# Shaping a nanobody against a LysR family regulator

A phenylalanine on one of the target's helices lies amid a largely hydrophobic surface, with leucines and alanines for neighbors. That surface belongs to a LysR family transcriptional regulator from Lactobacillaceae, and the sequence used here may be just one domain of the protein. The binder is a nanobody (VHH).

Target sequence: MNLDQLKVFLTVSELGSFQKAAQANYVSQRAISQQMKRLEDELGVKLFIRGKNRVQLTSAGIFLKSAAKLF

Starting nanobody: QVQLQESGGGLVQAGGSLRLSCAASGNIDSDYAVGWYRQAPGKEREFVAGIVRETTIYADSVKGRFTISRDNAKNTVYLQMNSLKPEDTAVYYCAALDLRSLRHYWGQGTQVTVSS

Co-folded model of the target and the binder:
Amino acid sequence: MNLDQLKVFLTVSELGSFQKAAQANYVSQRAISQQMKRLEDELGVKLFIRGKNRVQLTSAGIFLKSAAKLF
Amino acid sequence: QVQLQESGGGLVQAGGSLRLSCAASGNIDSDYAVGWYRQAPGKEREFVAGIVRETTIYADSVKGRFTISRDNAKNTVYLQMNSLKPEDTAVYYCAALDLRSLRHYWGQGTQVTVSS
């Protein structure tokens, strides 16, 4: 995991929207979603609740968000 | 580099208690976020409890029953598990995230089995 991944994760989490995070990072929504999936695969845990249209964090996501705010 | 070793797992009846320990081989200080995860057969690994600096975070399913703590002098992380339920049956993993390098480490896991 690198700082860019963590910052993008925090942006998604705080804006509550993959689309808004994509706009803020000047990339497509698909690129943000793929980047977050790669982060989940790297960490071996889900950070977002599957099957939801809005952004919801798992407990692991809430934990990572607390760590991410230190940056 | 950090290596993590869990211990304290075992077989326990519902309503019982266990204390898990996670010994770290490297110095884990306040710049490490530490936590416990678990994985039941056929399920994805899920977060149980964590400490980042002075903040503790628990999964809703364990709040009020489990307590995470750390002893920086002993380089050890603990999970006190009370009021155990069969649903708590899983392999429990210790994890650490170095907040400076963003490197993460997993232990090998310890089995917890709660019989009804």

All structures and outcomes here are computed, with each verdict resting on how a predicted interface scores and none on measurement. Residues are numbered sequentially along each chain, without an antibody numbering scheme.

At the start, the nanobody's framework meets target V45 and K46, and its F47 covers target S59, A60 and F63, the phenylalanine above. CDR2 lies along the same helix, while CDR3 reaches both ends of the target chain and target E42 and L43. Substitutions are always in the nanobody, and each variant is compared with its parent, the best design so far.

## 1. D31S

D31, in CDR1, has no lasting contact with the target. What happens when serine replaces it?

The predicted effect is negative, and the model cannot place the variant reliably. The contacts offer no explanation, so the parent stays.

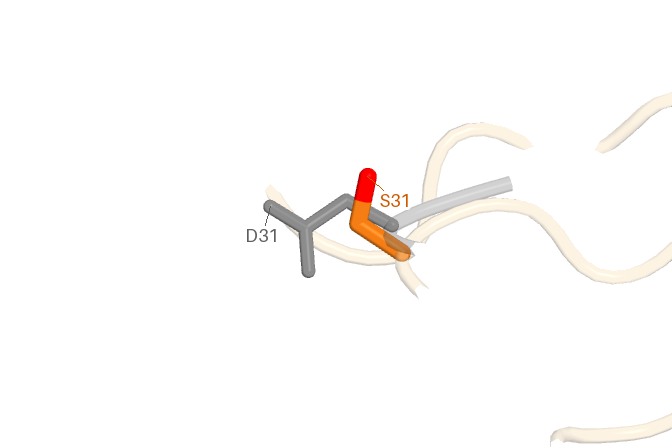
D31S is shown with no target residue near enough to draw; in close-ups, old side chains are gray, new ones orange and target residues blue. Only one of the repeated predictions is pictured each time, with dashes for its possible hydrogen bonds; some don't hold up in repeat predictions, and the text doesn't count them.

## 2. R53I, I57Y and L99Q

In CDR2, R53 rests against target L70 and I57 against target I62 and F63, while L99 in CDR3 meets target F71. How do isoleucine, tyrosine and glutamine fare in their places?

This variant is less likely to bind, by the model, and has no dependable pose. A polar glutamine may suit target F71 poorly, but the three substitutions cannot be judged separately.

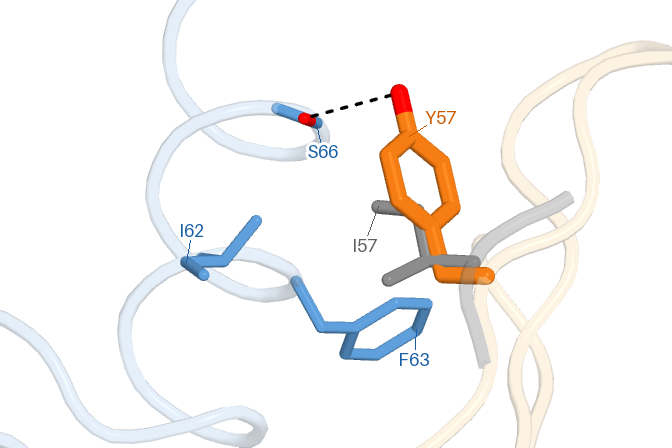
I57Y is shown with target I62, F63 and S66.

## 3. G50A

G50, in CDR2, just grazes target F63. What does adding a methyl group do?

It is predicted to be very harmful, leaving the complex without a trustworthy arrangement. There may be no room for a side chain so near the target's ring, or the nanobody's backbone may need glycine here.

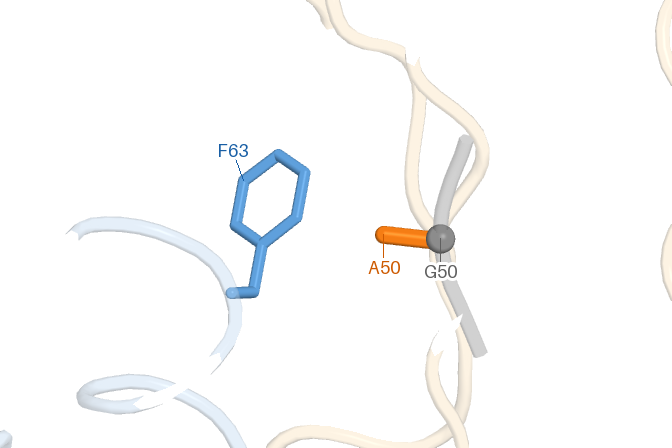
G50A is shown with target F63.

## 4. L102D

L102, in CDR3, sits against target N2, L3, L6 and F71. How does aspartate compare?

The variant is far inferior by the score, and its placement is uncertain. Aspartate is short and charged, and shedding its water to lie among mostly nonpolar side chains is probably costly.

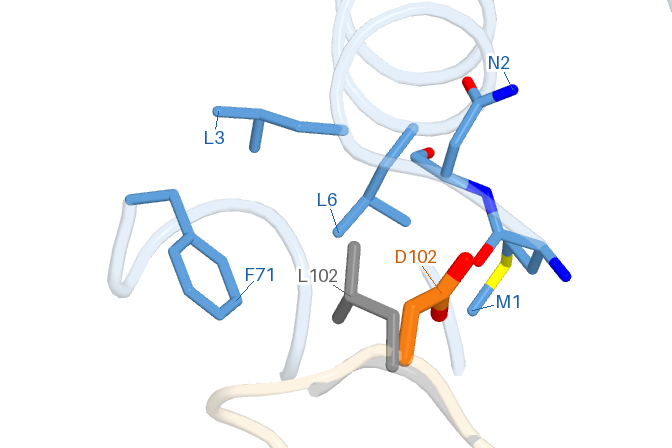
L102D, overlaid on the parent's pose, is shown with target M1, N2, L3, L6 and F71.

## 5. I51G, I57S and L102F

I51, in CDR2, brushes target F63, I57 leans on target I62 and F63, and L102 meets target N2, L3, L6 and F71. What follows from shrinking the first two and giving the third a ring?

Together the substitutions are predicted to be harmful, and no convincing pose emerges. Lost bulk in CDR2 could matter, although no single change can be blamed.

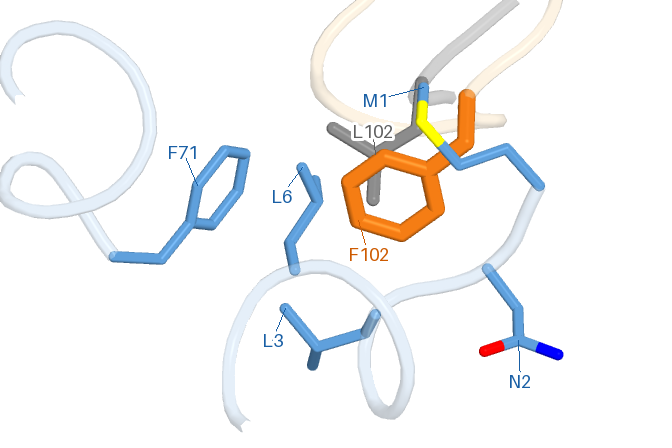
L102F is shown with target M1, N2, L3, L6 and F71.

## 6. I51W

I51 has only its faint contact with target F63. What does the much larger tryptophan do here?

By the model, binding becomes less likely, and the pose is unresolved. This position usually faces into the nanobody's own fold, where tryptophan may be too bulky. The starting design remains the parent.

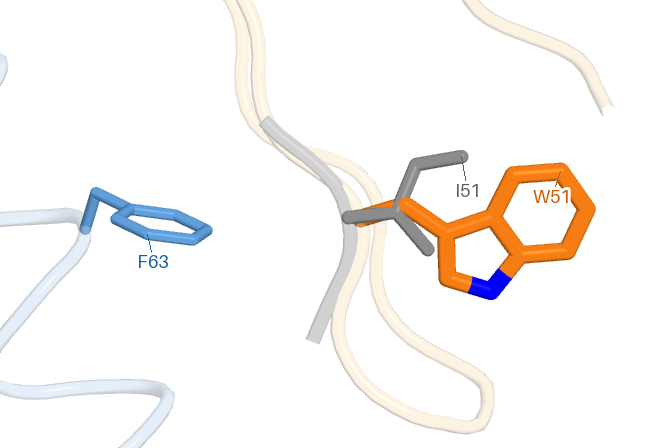
I51W is shown with target F63.

## 7. L99W

L99 touches only target F71. What does tryptophan do at this CDR3 position?

The predicted effect is positive, and the variant becomes the parent. W99 keeps target F71 and adds target L6, L64, A67 and A68. Its broad ring system seems to fill a hydrophobic pocket between helices that leucine does not span.

Elsewhere, nanobody D31 gains target F71, and V52 gains target L70 and F71. Nanobody E44 loses target K46, and L102 loses target F71.

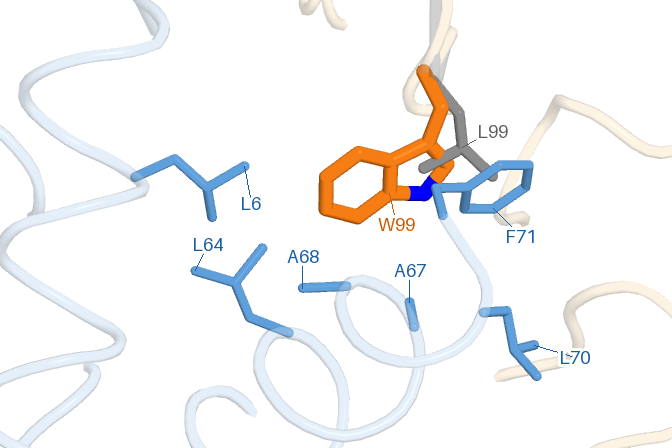
L99W is shown with target L6, L64, A67, A68, L70 and F71.

## 8. D31S, T55E and W99F

D31 now lies against target F71, T55 in CDR2 skims target L70, and W99 contacts target L6, L64, A67, A68 and F71. How do serine, glutamate and phenylalanine perform together?

The combination is superior by the score, and all three substitutions are carried forward. F99 keeps the same partners with a smaller ring. E55 settles against target L70, perhaps through its methylene groups, while S31 only brushes target F71.

The credit cannot be divided. D31S alone was predicted to be harmful in variant 1, so it may be a passenger here or may act differently in this setting.

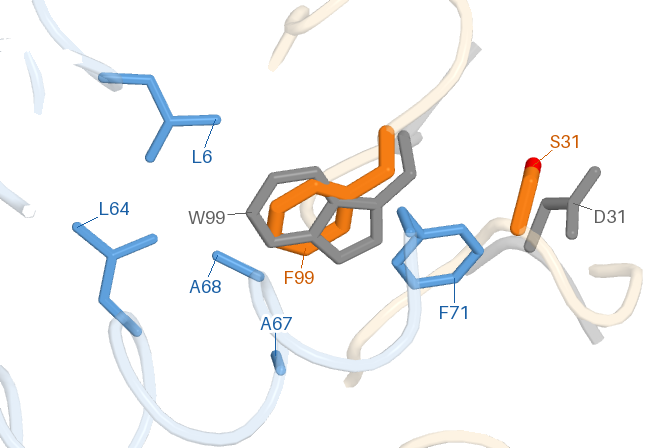
W99F and D31S are shown with target L6, L64, A67, A68 and F71.

## 9. I57F

I57 still rests on target I62 and F63. What changes when it becomes phenylalanine?

The variant is more likely to bind, by the model, and takes over as parent. F57 keeps target F63 and trades target I62 for S66, while nanobody R53 stops nestling against target L70. The new residue may fit the helix surface better, though this exchange of contacts does not establish why.

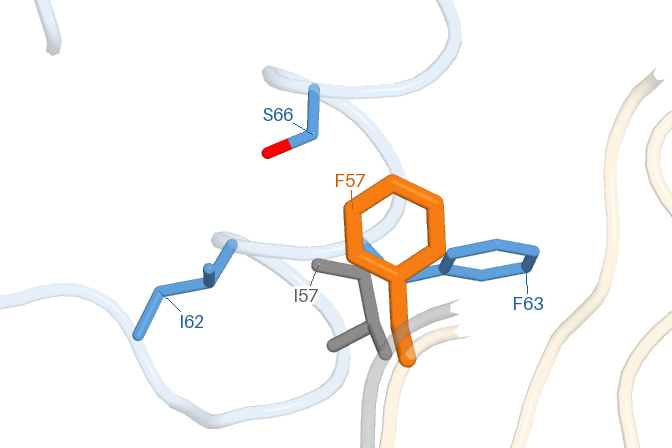
I57F is shown with target I62, F63 and S66.

## 10. S31I

S31 lies at the fringe of the interface, lightly touching target F71. How does a branched hydrophobic side chain fare there?

The predicted effect is strongly negative. I31 finds no stable partner, nanobody V52 loses target F71, and E44 loses target K46. Nanobody R53 also gives up a hydrogen bond that it makes to the backbone of target L70 in the parent.

New contacts from V52, R53 and F57, to target F63, L70 and I62 respectively, do not compensate. Isoleucine may shift the neighboring loops away from the end of the target's helix.

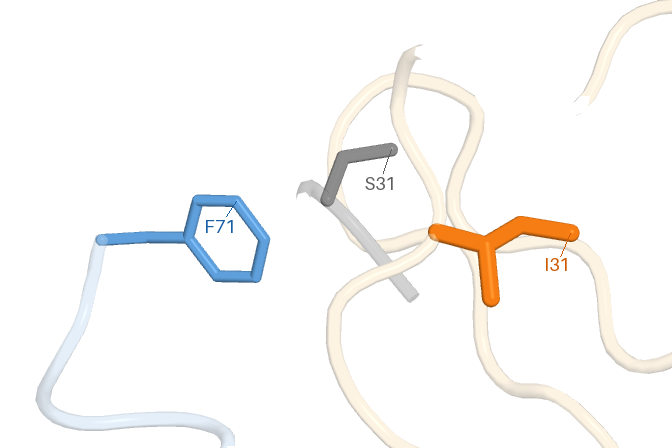
S31I is shown with target F71.

## 11. V52I, F57A and L102I

V52, in CDR2, meets target A67, L70 and F71, F57 covers target F63 and S66, and L102 now touches target M1, N2 and L3. What comes of two isoleucines and an alanine?

Binding is much less likely, by the model, which settles on no reliable pose. Every new residue is still hydrophobic, which suggests that shape matters too, but the responsible substitution is unknown.

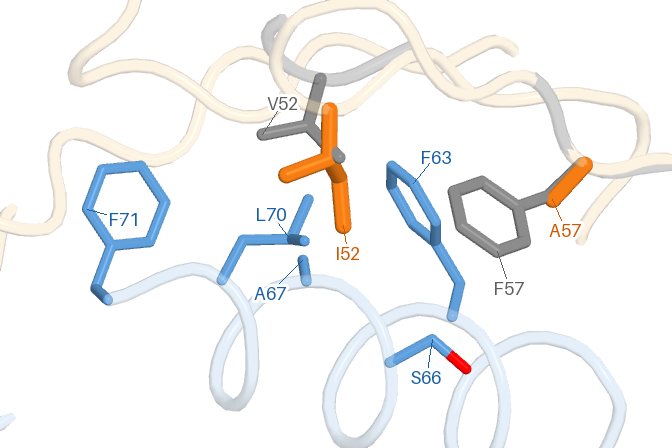
V52I and F57A, overlaid on the parent's pose, are shown with target F63, S66, A67, L70 and F71.

## 12. I51T

I51 continues to graze target F63. What difference does threonine make?

It is predicted to be harmless, with no real gain, so the parent is kept. T51 makes the same faint contact. Threonine is compact and branches like isoleucine, which may be why it fits where tryptophan apparently does not.

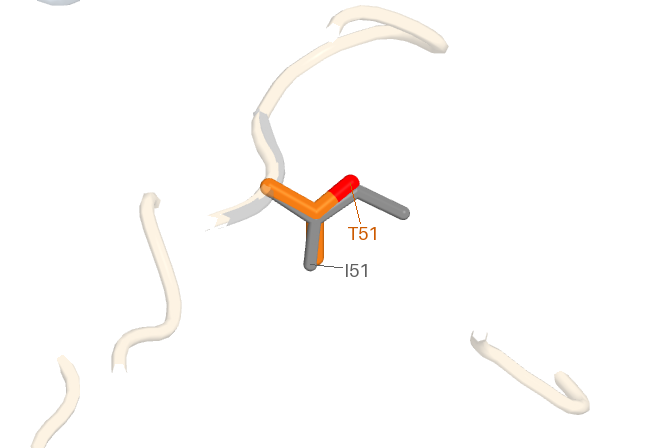
I51T is shown with no target residue near enough to draw.

## 13. L102Y

L102 lies along target M1, N2 and L3. How does tyrosine do at this end of the target?

The variant is about level by the score, and leucine stays. Y102 retains those partners, adds target L6 and forms a backbone-to-backbone hydrogen bond with target M1. The position seems to have room for a ring, yet the extra contacts bring no predicted advantage.

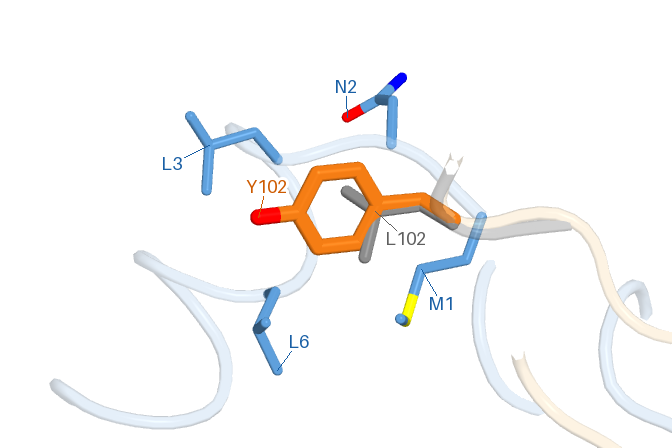
L102Y is shown with target M1, N2, L3 and L6.

## 14. F99Y

F99 sits among target L6, L64, A67, A68 and F71. What does adding a hydroxyl to its ring do?

The substitution is predicted to be very harmful. Y99 touches only target L70 and F71. Nanobody V52 and R53 both lose target F71, and R53 loses its hydrogen bond, although R53 gains side contact with target L70 and L102 reaches target F71.

Since the larger tryptophan fits, overall size is an unlikely cause. The pocket probably has no partner for a hydroxyl at the ring's tip.

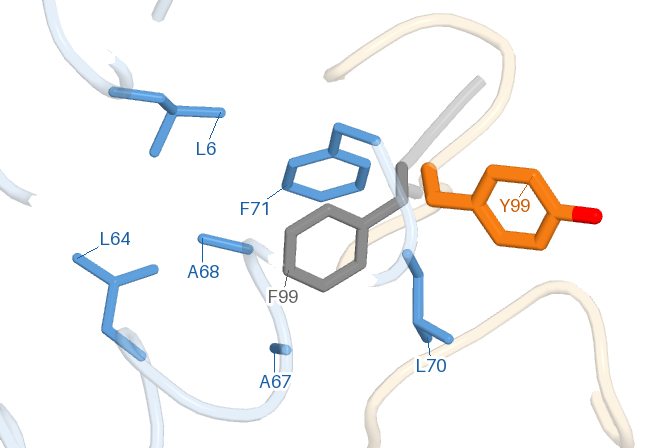
F99Y is shown with target L6, L64, A67, A68, L70 and F71.

## 15. L102T

L102 still contacts target M1, N2 and L3. How does the smaller, polar threonine compare?

This variant is inferior by the score. T102 hydrogen-bonds to the backbone of target M1 and touches target M1 and N2, but misses L3. Taken with aspartate and tyrosine, this suggests that the position needs enough nonpolar bulk to reach target L3.

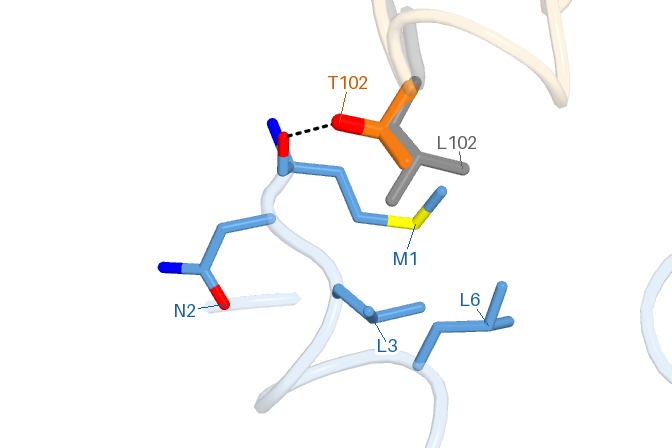
L102T is shown with target M1, N2, L3 and L6.

## 16. G35N, R53Y and F57N

G35, in CDR1, lightly meets target F63. R53 hydrogen-bonds to the backbone of target L70 and leans on target F71, while F57 covers target F63 and S66. What happens with two asparagines and a tyrosine?

Their predicted effect is strongly negative, and the model cannot dock the variant with any certainty. Crowding at position 35 and loss of the arginine's hydrogen bond are both plausible causes, but neither is tested alone.

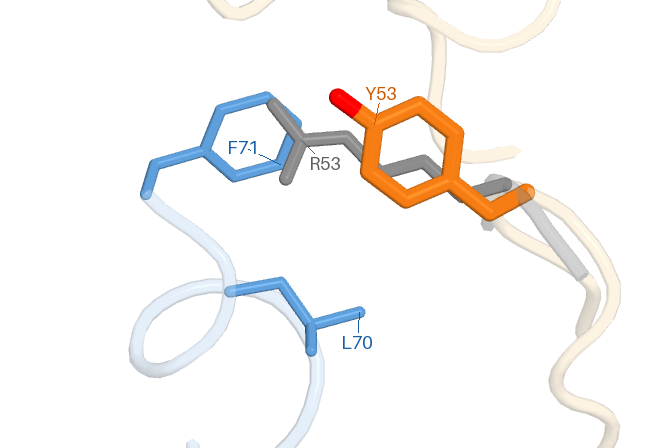
R53Y, overlaid on the parent's pose, is shown with target L70 and F71.

## 17. F57D

F57 rests on target F63 and S66. What does a small, charged residue do in its place?

By the model, the variant is about as likely to bind as the parent, which is retained. D57 keeps target F63 and loses S66. The position may be exposed enough for a charge to stay in water. The gain in variant 9 therefore cannot simply be credited to aromatic packing.

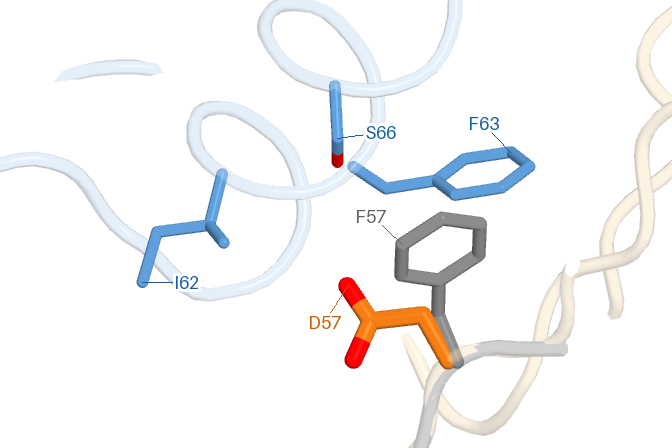
F57D is shown with target I62, F63 and S66.

## 18. F99L

F99 contacts target L6, L64, A67, A68 and F71. How does the original leucine fare in the present parent?

It is predicted to be harmful, so phenylalanine stays. L99 reaches only target A67 and F71. Nanobody V52 loses target L70 and F71, and R53 loses target F71. Nanobody S31 and R100 gain target F71, and L102 gains target L6, without making up the difference. Leucine apparently leaves the pocket underfilled.

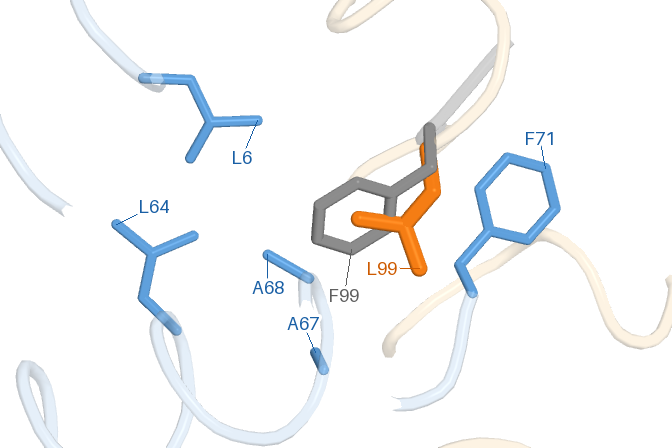
F99L is shown with target L6, L64, A67, A68 and F71.

## What the target wants

The best design is variant 9, which differs from the start by D31S, T55E, I57F and L99F. It is far superior to the start by the score, and its predicted interface is confident.

Final nanobody: QVQLQESGGGLVQAGGSLRLSCAASGNIDSSYAVGWYRQAPGKEREFVAGIVREETFYADSVKGRFTISRDNAKNTVYLQMNSLKPEDTAVYYCAALDFRSLRHYWGQGTQVTVSS

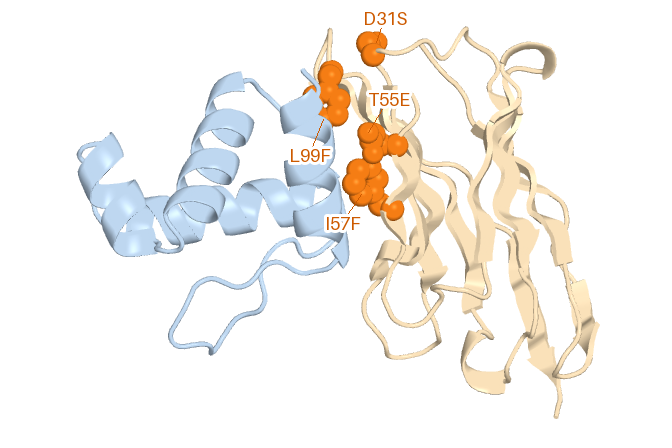
The final complex has the target in pale blue, the binder in pale orange and side chains that differ from the start as orange spheres.

Above all, the predictions favor phenylalanine or tryptophan at nanobody position 99, filling the pocket formed by target L6, L64, A67, A68 and F71. Leucine appears too small there, and tyrosine's hydroxyl unwelcome. At position 102 they favor a sizable, mostly nonpolar residue, leucine or tyrosine, against target M1, N2 and L3, and disfavor threonine and especially aspartate.

Along the target's helix, nanobody A33, F47 and F57 surround target F63, V52 meets target A67, L70 and F71, E55 touches target L70, and R53 bonds to that residue's backbone. Nanobody Y37, E44, L97, H104 and W106 complete the interface at target M1 and E42 to K46. Of these residues only F57 is varied alone, so the others are supported mainly by the modelled structure.

Position 57 accepts phenylalanine or aspartate, and position 51 isoleucine or threonine. The predictions favor keeping glycine at 50 and avoiding tryptophan at 51 and isoleucine at 31. Added hydrophobic bulk is predicted to pay off most clearly where the target offers a pocket to receive it.